# Minibinder variants against a Methanofollis peptidyl-prolyl cis-trans isomerase

A leucine on an exposed strand of the Methanofollis peptidyl-prolyl cis-trans isomerase met the starting minibinder in two ways: through backbone pairing and through nonpolar packing. Every structure and binding outcome described here was computed, not measured.

Target sequence: MSDQAVHGSTVTLHYTGTLEDGRVFGATTESDPLVLIIGGGEYLRAFEEALVGMAPGEKKSFTIDPEKAYGQWQEGLVAEVPRTVFGPGPAPEPGSSFLAELTEGEKVPVRVAAVTEETVVIDANHPLAGEILCFEVEVVSVS

Starting binder, 82 residues: SLASFRPPRRRRVSEREYWRYVDEGSSLRNRARAENAMRRIAVAARIQQAQARPRRGESPREQRRRIAALLRELERLRAEAQ

Backbone model:
Amino acid sequence: MSDQAVHGSTVTLHYTGTLEDGRVFGATTESDPLVLIIGGGEYLRAFEEALVGMAPGEKKSFTIDPEKAYGQWQEGLVAEVPRTVFGPGPAPEPGSSFLAELTEGEKVPVRVAAVTEETVVIDANHPLAGEILCFEVEVVSVS
Amino acid sequence: SLASFRPPRRRRVSEREYWRYVDEGSSLRNRARAENAMRRIAVAARIQQAQARPRRGESPREQRRRIAALLRELERLRAEAQ
């Protein structure tokens, strides 16, 4: 007697998430499935909603557009700073990660997008901003 | 001071710590606050760049006006975060 998942169900599942170009951005392992409550708000709403109606053993493929995922990439979240902000020593490498600490105490994850001799470009966009997220899921259990 | 803004500190972090902050900020409860903080970092960076270097053809008065506009934007974002 297999119940279909509904709002409020606890679902155990496996997934693989890829970008349109095939790069994997996340996946479960066989020994470590994902457990979530549909409507719990811990995951993207569109991801949780895609599970409604699924039964144990069922597989599904779906995509989530940026508007329902991590939003569009925003040029306003990219900024150029003088290299001196990083202090003496070698410039940071492109792709390296930093926490920018606001005077109010908040910490913002940023990545270095580019480096010149005089400046560093920092990017505070979510790493998946602007991406269509492609999911393949398999429900293990519903309770 | 003439510029009441203090630039944010930057400290290198591991990939694991970076993603922890990214994931925390992406939750529905935190998303608007995280976006505001990200915008404040970007505006702060633009202030530092504007202070360090005028644009091509920009007079000192135009540079000061541009910095003043960025400072007002930062102040608006701070008010929204409260």

That leucine, target L99, lay beside the binder's short strand and first helix, while the second helix reached target L77, L102 and V108. Each variant was made from the best design so far, called the incumbent. Replacements and numbered positions always belong to the binder.

1. The first variant combined R to L at position 9, V to R at 13, E to R at 17 and R to L at 39. Binder R9 and V13 had made backbone hydrogen bonds to target E101 and S97, E17 had grazed target L99, and R39 had contacted target Q74 and L77. Modeling suggested far looser binding, and the starting design stayed. No reliable placement emerged, though arginine may have fitted poorly where V13 had packed against the target strand.

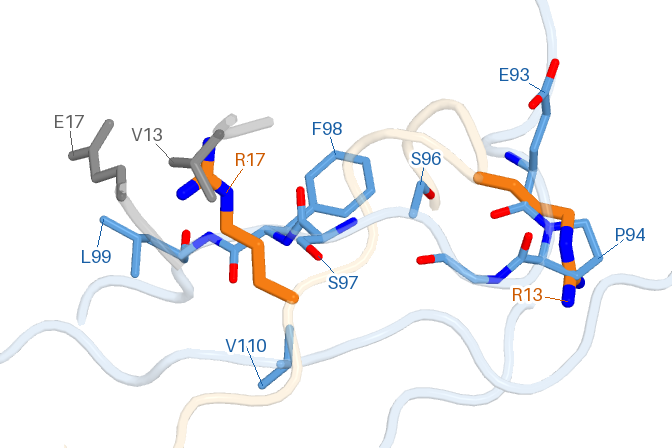
E to R at 17 and V to R at 13, overlaid on the earlier pose near target S97, F98 and L99, with old side chains gray, new ones orange and target residues blue. The close-ups each come from a single predicted structure, whose polar contacts are dashed; the text counts only contacts that most of the models share.

2. Next came R to I at position 40, A to I at 42, Q to E at 48 and R to N at 78. Binder R40 had formed salt bridges with target E104 and E106, and R78 with target E104; A42 had touched target L77, and Q48 had skirted target P82. The predicted effect was much stronger binding, and this became the incumbent. Binder I40 kept the packing on target L102, I42 spread across target L77, V78, A79, I122 and A124, and R11 gained a salt bridge to target E101. Nonpolar coverage may have outweighed the lost salt bridges, but no replacement was tested alone.

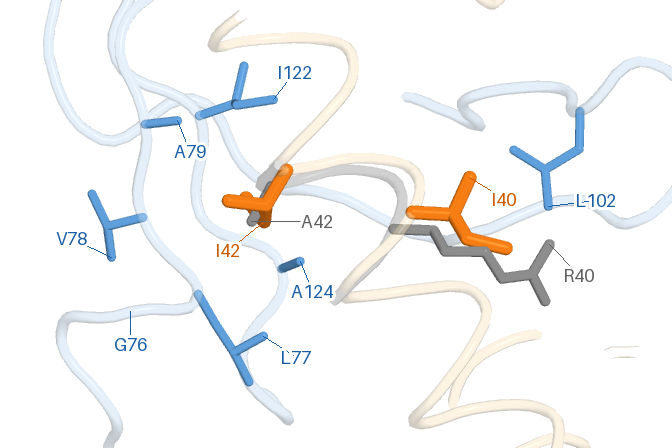
A to I at 42 and R to I at 40, with target L77, A79, L102 and I122.

3. This variant carried R to E at position 11, I to A at 42 and Q to L at 49. Binder R11 had bonded to target L99 and E101, I42 had covered the patch around target L77, and Q49 had rested on target E80 and P82. Together they neither helped nor hurt predicted binding appreciably, so the incumbent stayed. Binder E11 kept only the backbone bond, A42 reached only target L77, and R46 gained packing on target A79. Unless something compensated, I42 alone did not explain the preceding gain.

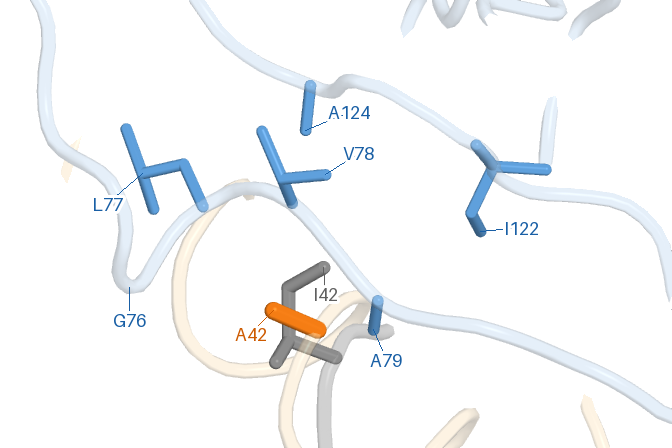
I to A at 42, with target L77, V78, A79 and I122.

4. The replacements were R to L at position 6, V to E at 13, A to N at 37 and I to V at 42. The old residues had touched target T103, S97 to L99, E106 and the L77 patch, respectively. The variant lost much of its predicted affinity and was dropped. It had no dependable pose; a charge at position 13 was again a plausible but unisolated cause.

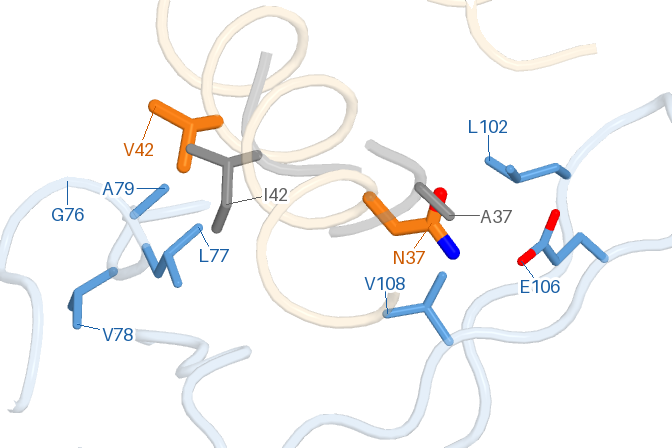
I to V at 42 and A to N at 37, overlaid on the earlier pose near target L77, E106 and V108.

5. R to M at position 6 accompanied Y to K at 18. Binder R6 had touched target T103, while Y18 had lain across target S97, P109, V110 and R111. Introduced into the incumbent, the pair produced a large loss in computed binding and was discarded. The complex could not be modeled with confidence. Lysine probably sacrificed the ring's broad packing while bringing positive charge near target R111.

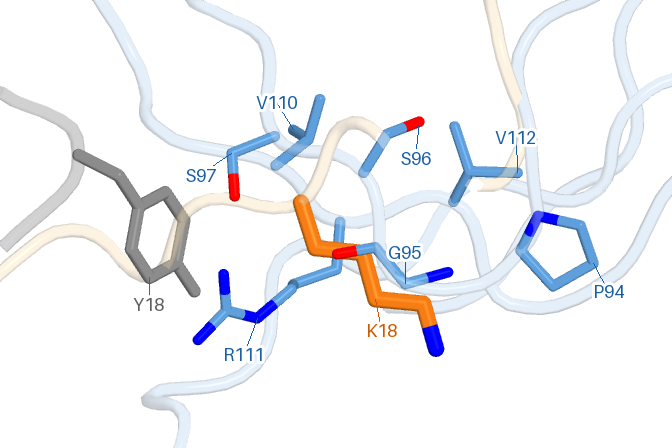
Y to K at 18, overlaid on the earlier pose near target S97, V110 and R111.

6. S to M at position 26 came with R to L at 31. Binder S26 had hydrogen-bonded to target H126, and R31 had brushed target A69 and Y70. The modeled complex suggested looser binding, leaving the incumbent in place. Binder M26 merely packed against target H126, and L31 found no lasting partner. Losing the serine's hydrogen bond was a likely cost.

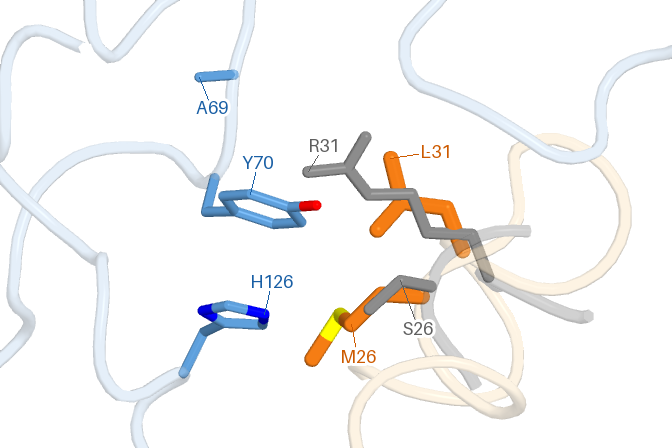
S to M at 26 and R to L at 31, with target A69, Y70 and H126.

7. This variant joined V to A at position 13, E to H at 48 and Q to L at 49. Binder V13 had held target S97 to L99, while E48 and Q49 had sat near target P82. The predicted effect was much weaker binding, and nothing was kept. Binder H48 and L49 both packed against target P82, but A13 disengaged, R9 lost its backbone bond and R10 left target V85 and F86. Valine's branched side chain may have anchored the whole strand.

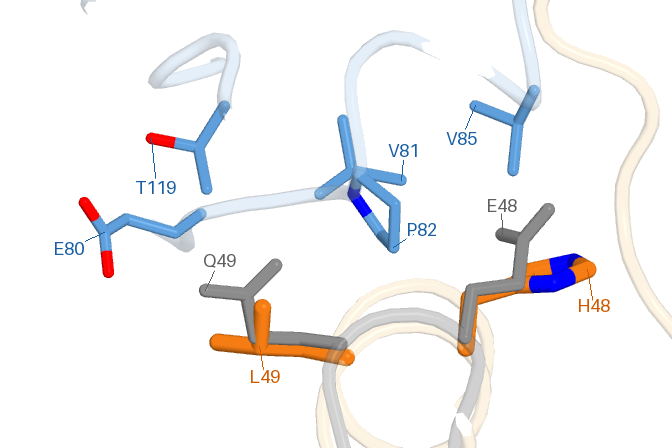
Q to L at 49 and E to H at 48, with target E80, P82 and V85.

8. The replacements were E to D at position 15, S to G at 26 and R to K at 39. Binder E15 had formed a salt bridge with target R111, and S26 and R39 had hydrogen-bonded to target H126 and Q74. The set hurt predicted binding badly and was dropped. Binder D15 kept its bridge and bonded to target S97, but G26 and K39 lost those hydrogen bonds, and R11 lost its bridge to target E101. Glycine may also have loosened the end of the first helix.

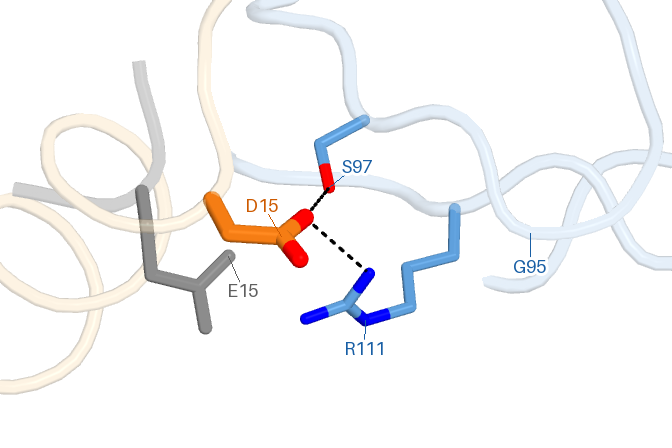
E to D at 15, with target G95, S97 and R111.

9. R to N at position 6 was paired with R to Y at 9. Binder R6 had leaned on target T103, and R9 had held target E101 by a backbone bond and a salt bridge. The variant gained predicted affinity and became the incumbent. Binder N6 only grazed target T103, and Y9 kept just the backbone bond, so the contacts did not explain the gain.

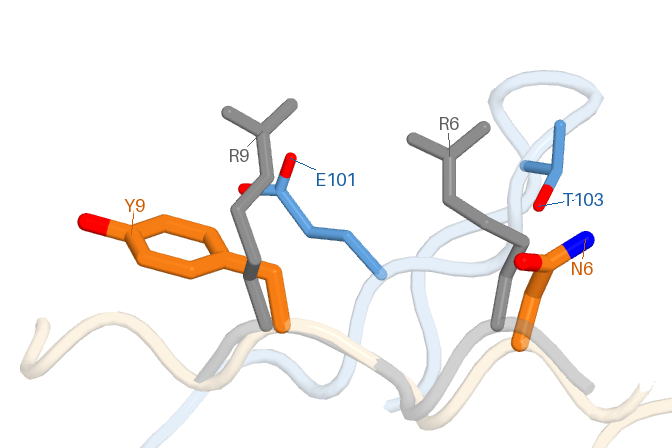
R to Y at 9 and R to N at 6, with target E101 and T103.

10. Y to R at position 9 came with R to Y at 10. Binder Y9 had paired with the backbone of target E101, and R10 had lain on target V85, F86 and A100. The pair produced essentially no net change in computed binding and was not adopted. Binder R9 kept the backbone bond and Y10 also reached target I122, while I42 lost target A124. This surface apparently accepted either a ring or arginine's aliphatic stem.

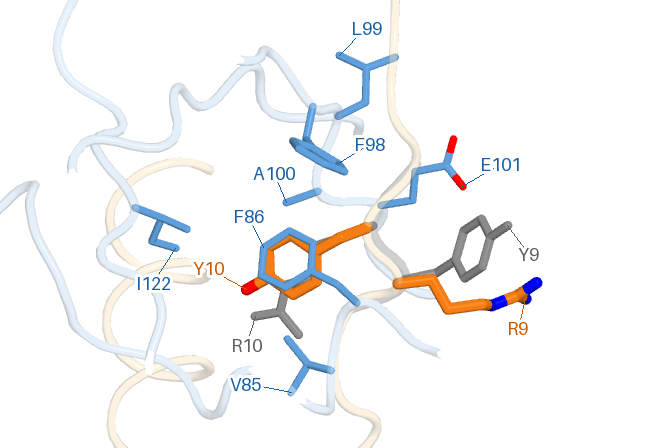
R to Y at 10 and Y to R at 9, with target V85, F86, E101 and I122.

11. R to Y at position 10 was then combined with M to R at 38. Binder R10 had covered target V85, F86 and A100, and M38 had touched target L77, V108 and A124. The model suggested about the same binding, and the incumbent stayed. Binder Y10 again added target I122, while R38 retained target V108 and A124, probably because its long stem could stand in for methionine.

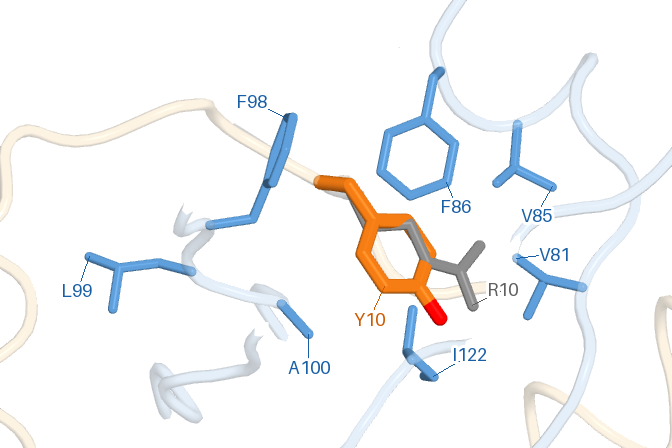
R to Y at 10, with target V85, F86, A100 and I122.

12. This variant carried E to Q at position 15, W to Y at 19, V to W at 22 and A to H at 45. Binder E15 had paired with target R111, W19 and V22 had packed around target P127, and A45 had lightly touched target A79 to V81. The predicted effect was far weaker binding, and the set was rejected. No trustworthy pose remained. Crowding at 22 or 45, or the lost charge at 15, could have been responsible.

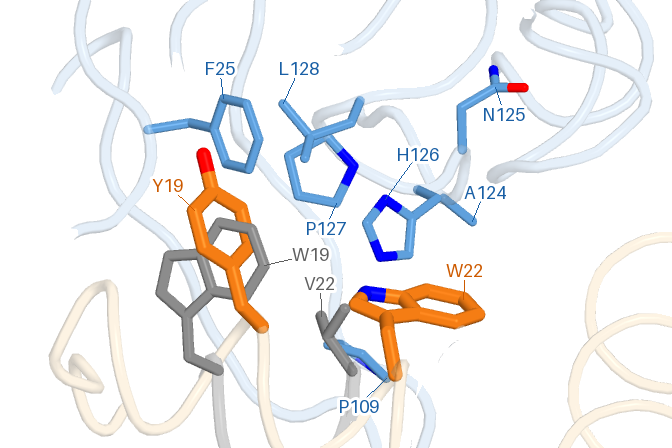
V to W at 22 and W to Y at 19, with target P109, H126, P127 and L128.

13. The replacements were L to E at position 28, R to M at 31 and M to R at 38. Binder L28 and R31 had lacked stable contacts, while M38 had touched target L77, V108 and A124. They helped predicted binding, and the variant became the incumbent. Binder E28 made backbone bonds with target G41 and Y43 and a salt bridge with target R45, binder S27 and R29 joined the same loop, and M31 packed against target Y70. Since R38 had appeared in a neutral variant, this newly engaged region was the likelier source of the gain.

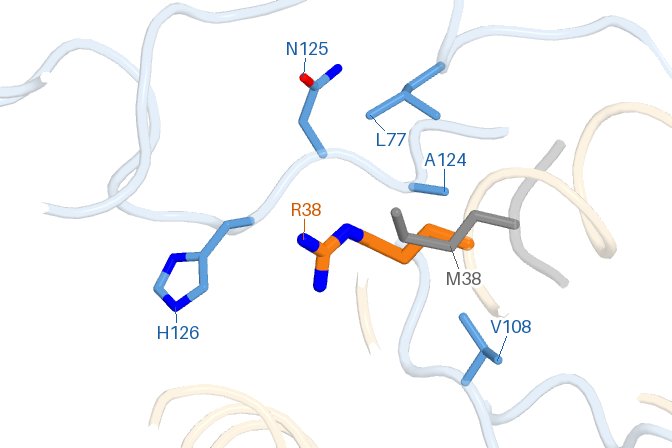
M to R at 38, with target L77, V108 and A124.

14. Next came E to N at position 28, R to Q at 38, E to K at 48 and A to M at 52. Binder E28 had held target G41, Y43 and R45, R38 had touched target V108 and A124, and E48 and A52 had bordered target P82. Predicted affinity fell sharply, and the incumbent stayed. Binder K48 and M52 packed against target P82, but N28 scarcely reached target G41, and Y9 and R10 lost contacts. Releasing the loop and salt bridge probably contributed.

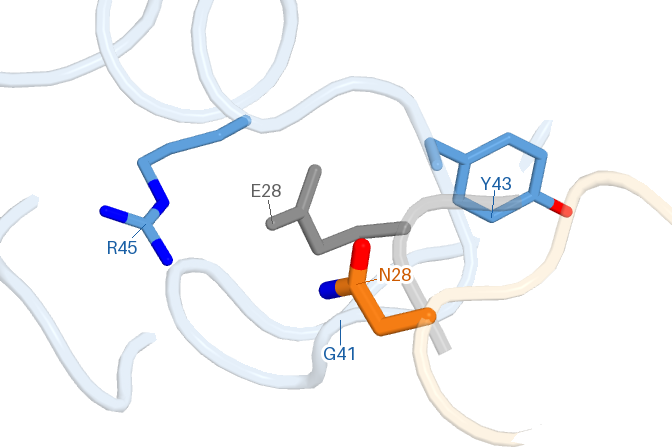
E to N at 28, with target G41, Y43 and R45.

15. This variant combined Y to R at position 9, V to L at 22, E to I at 48 and R to L at 53. Binder Y9 had bonded to target E101, V22 had touched target P109, H126 and P127, E48 had grazed target P82, and R53 had bridged to target E118. They produced a large loss in computed binding and were discarded. Binder L22 kept its partners, but R9 and L53 lost theirs, and R12 left target F98. A loosened strand and the missing salt bridge were plausible causes.

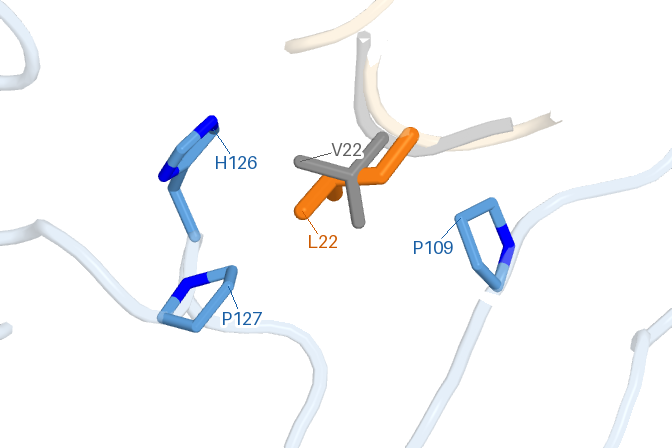
V to L at 22, with target P109, H126 and P127.

16. The replacements were E to P at position 15, Y to F at 21, S to R at 27 and I to V at 42. Binder E15 had paired with target R111, Y21 had touched target L99, K107 and P109, S27 had met target E42, and I42 had covered the target's L77 patch. Modeling suggested far looser binding, and the incumbent stayed. Without a reliable pose the cause was uncertain, though proline would remove the salt bridge and might disturb the first helix.

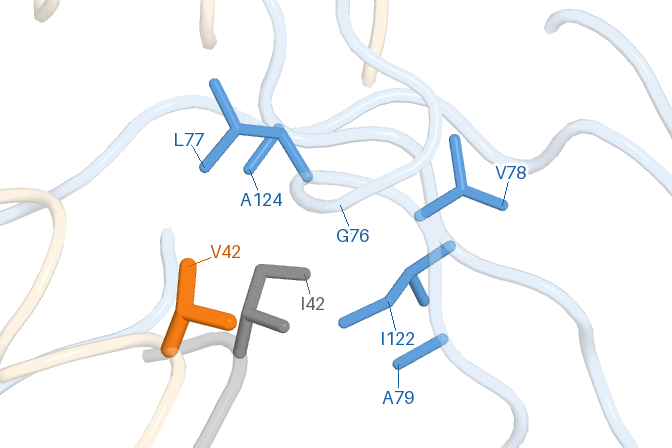
I to V at 42, overlaid on the earlier pose near target L77, A79 and I122.

The best design was variant 13, which carried forward the replacements of variants 2 and 9. It was predicted to bind far better than the start, with a confidently modeled interface.

Final binder: SLASFNPPYRRRVSEREYWRYVDEGSSERNMARAENARRIIIVAARIEQAQARPRRGESPREQRRRIAALLRELERLNAEAQ

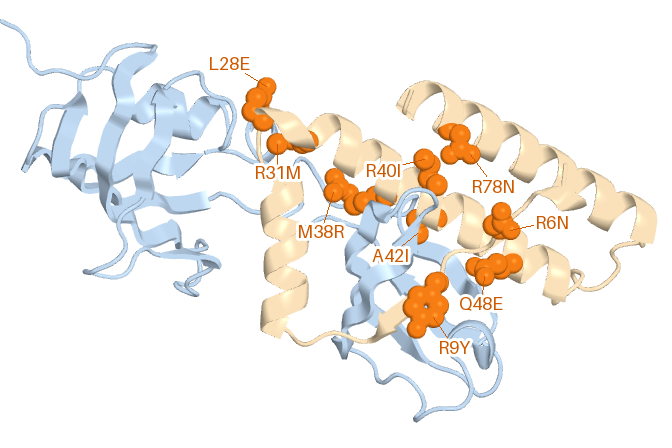
The whole final complex, with the target pale blue, the binder pale orange and side chains that differ from the start as orange spheres.

The predictions favored backbone pairing between binder positions 9 to 13 and target S97 to E101, with valine at 13 and a long or aromatic side chain at 10. In the first helix they favored an acid at 15 facing target R111, aromatics at 18, 19 and 21 and valine at 22 around target P109 and P127, and serine at 26 for target H126. Further along, they favored glutamate at 28 by target R45, methionine at 31 on target Y70, nonpolar residues at 40 to 42, and arginine at 53 near target E118. Positions 10, 11 and 38 appeared tolerant. Although all were tested in combinations, the predictions argued against charge or alanine at 13, proline at 15, lysine at 18, tryptophan at 22, and giving up the polar contacts at 26 and 28.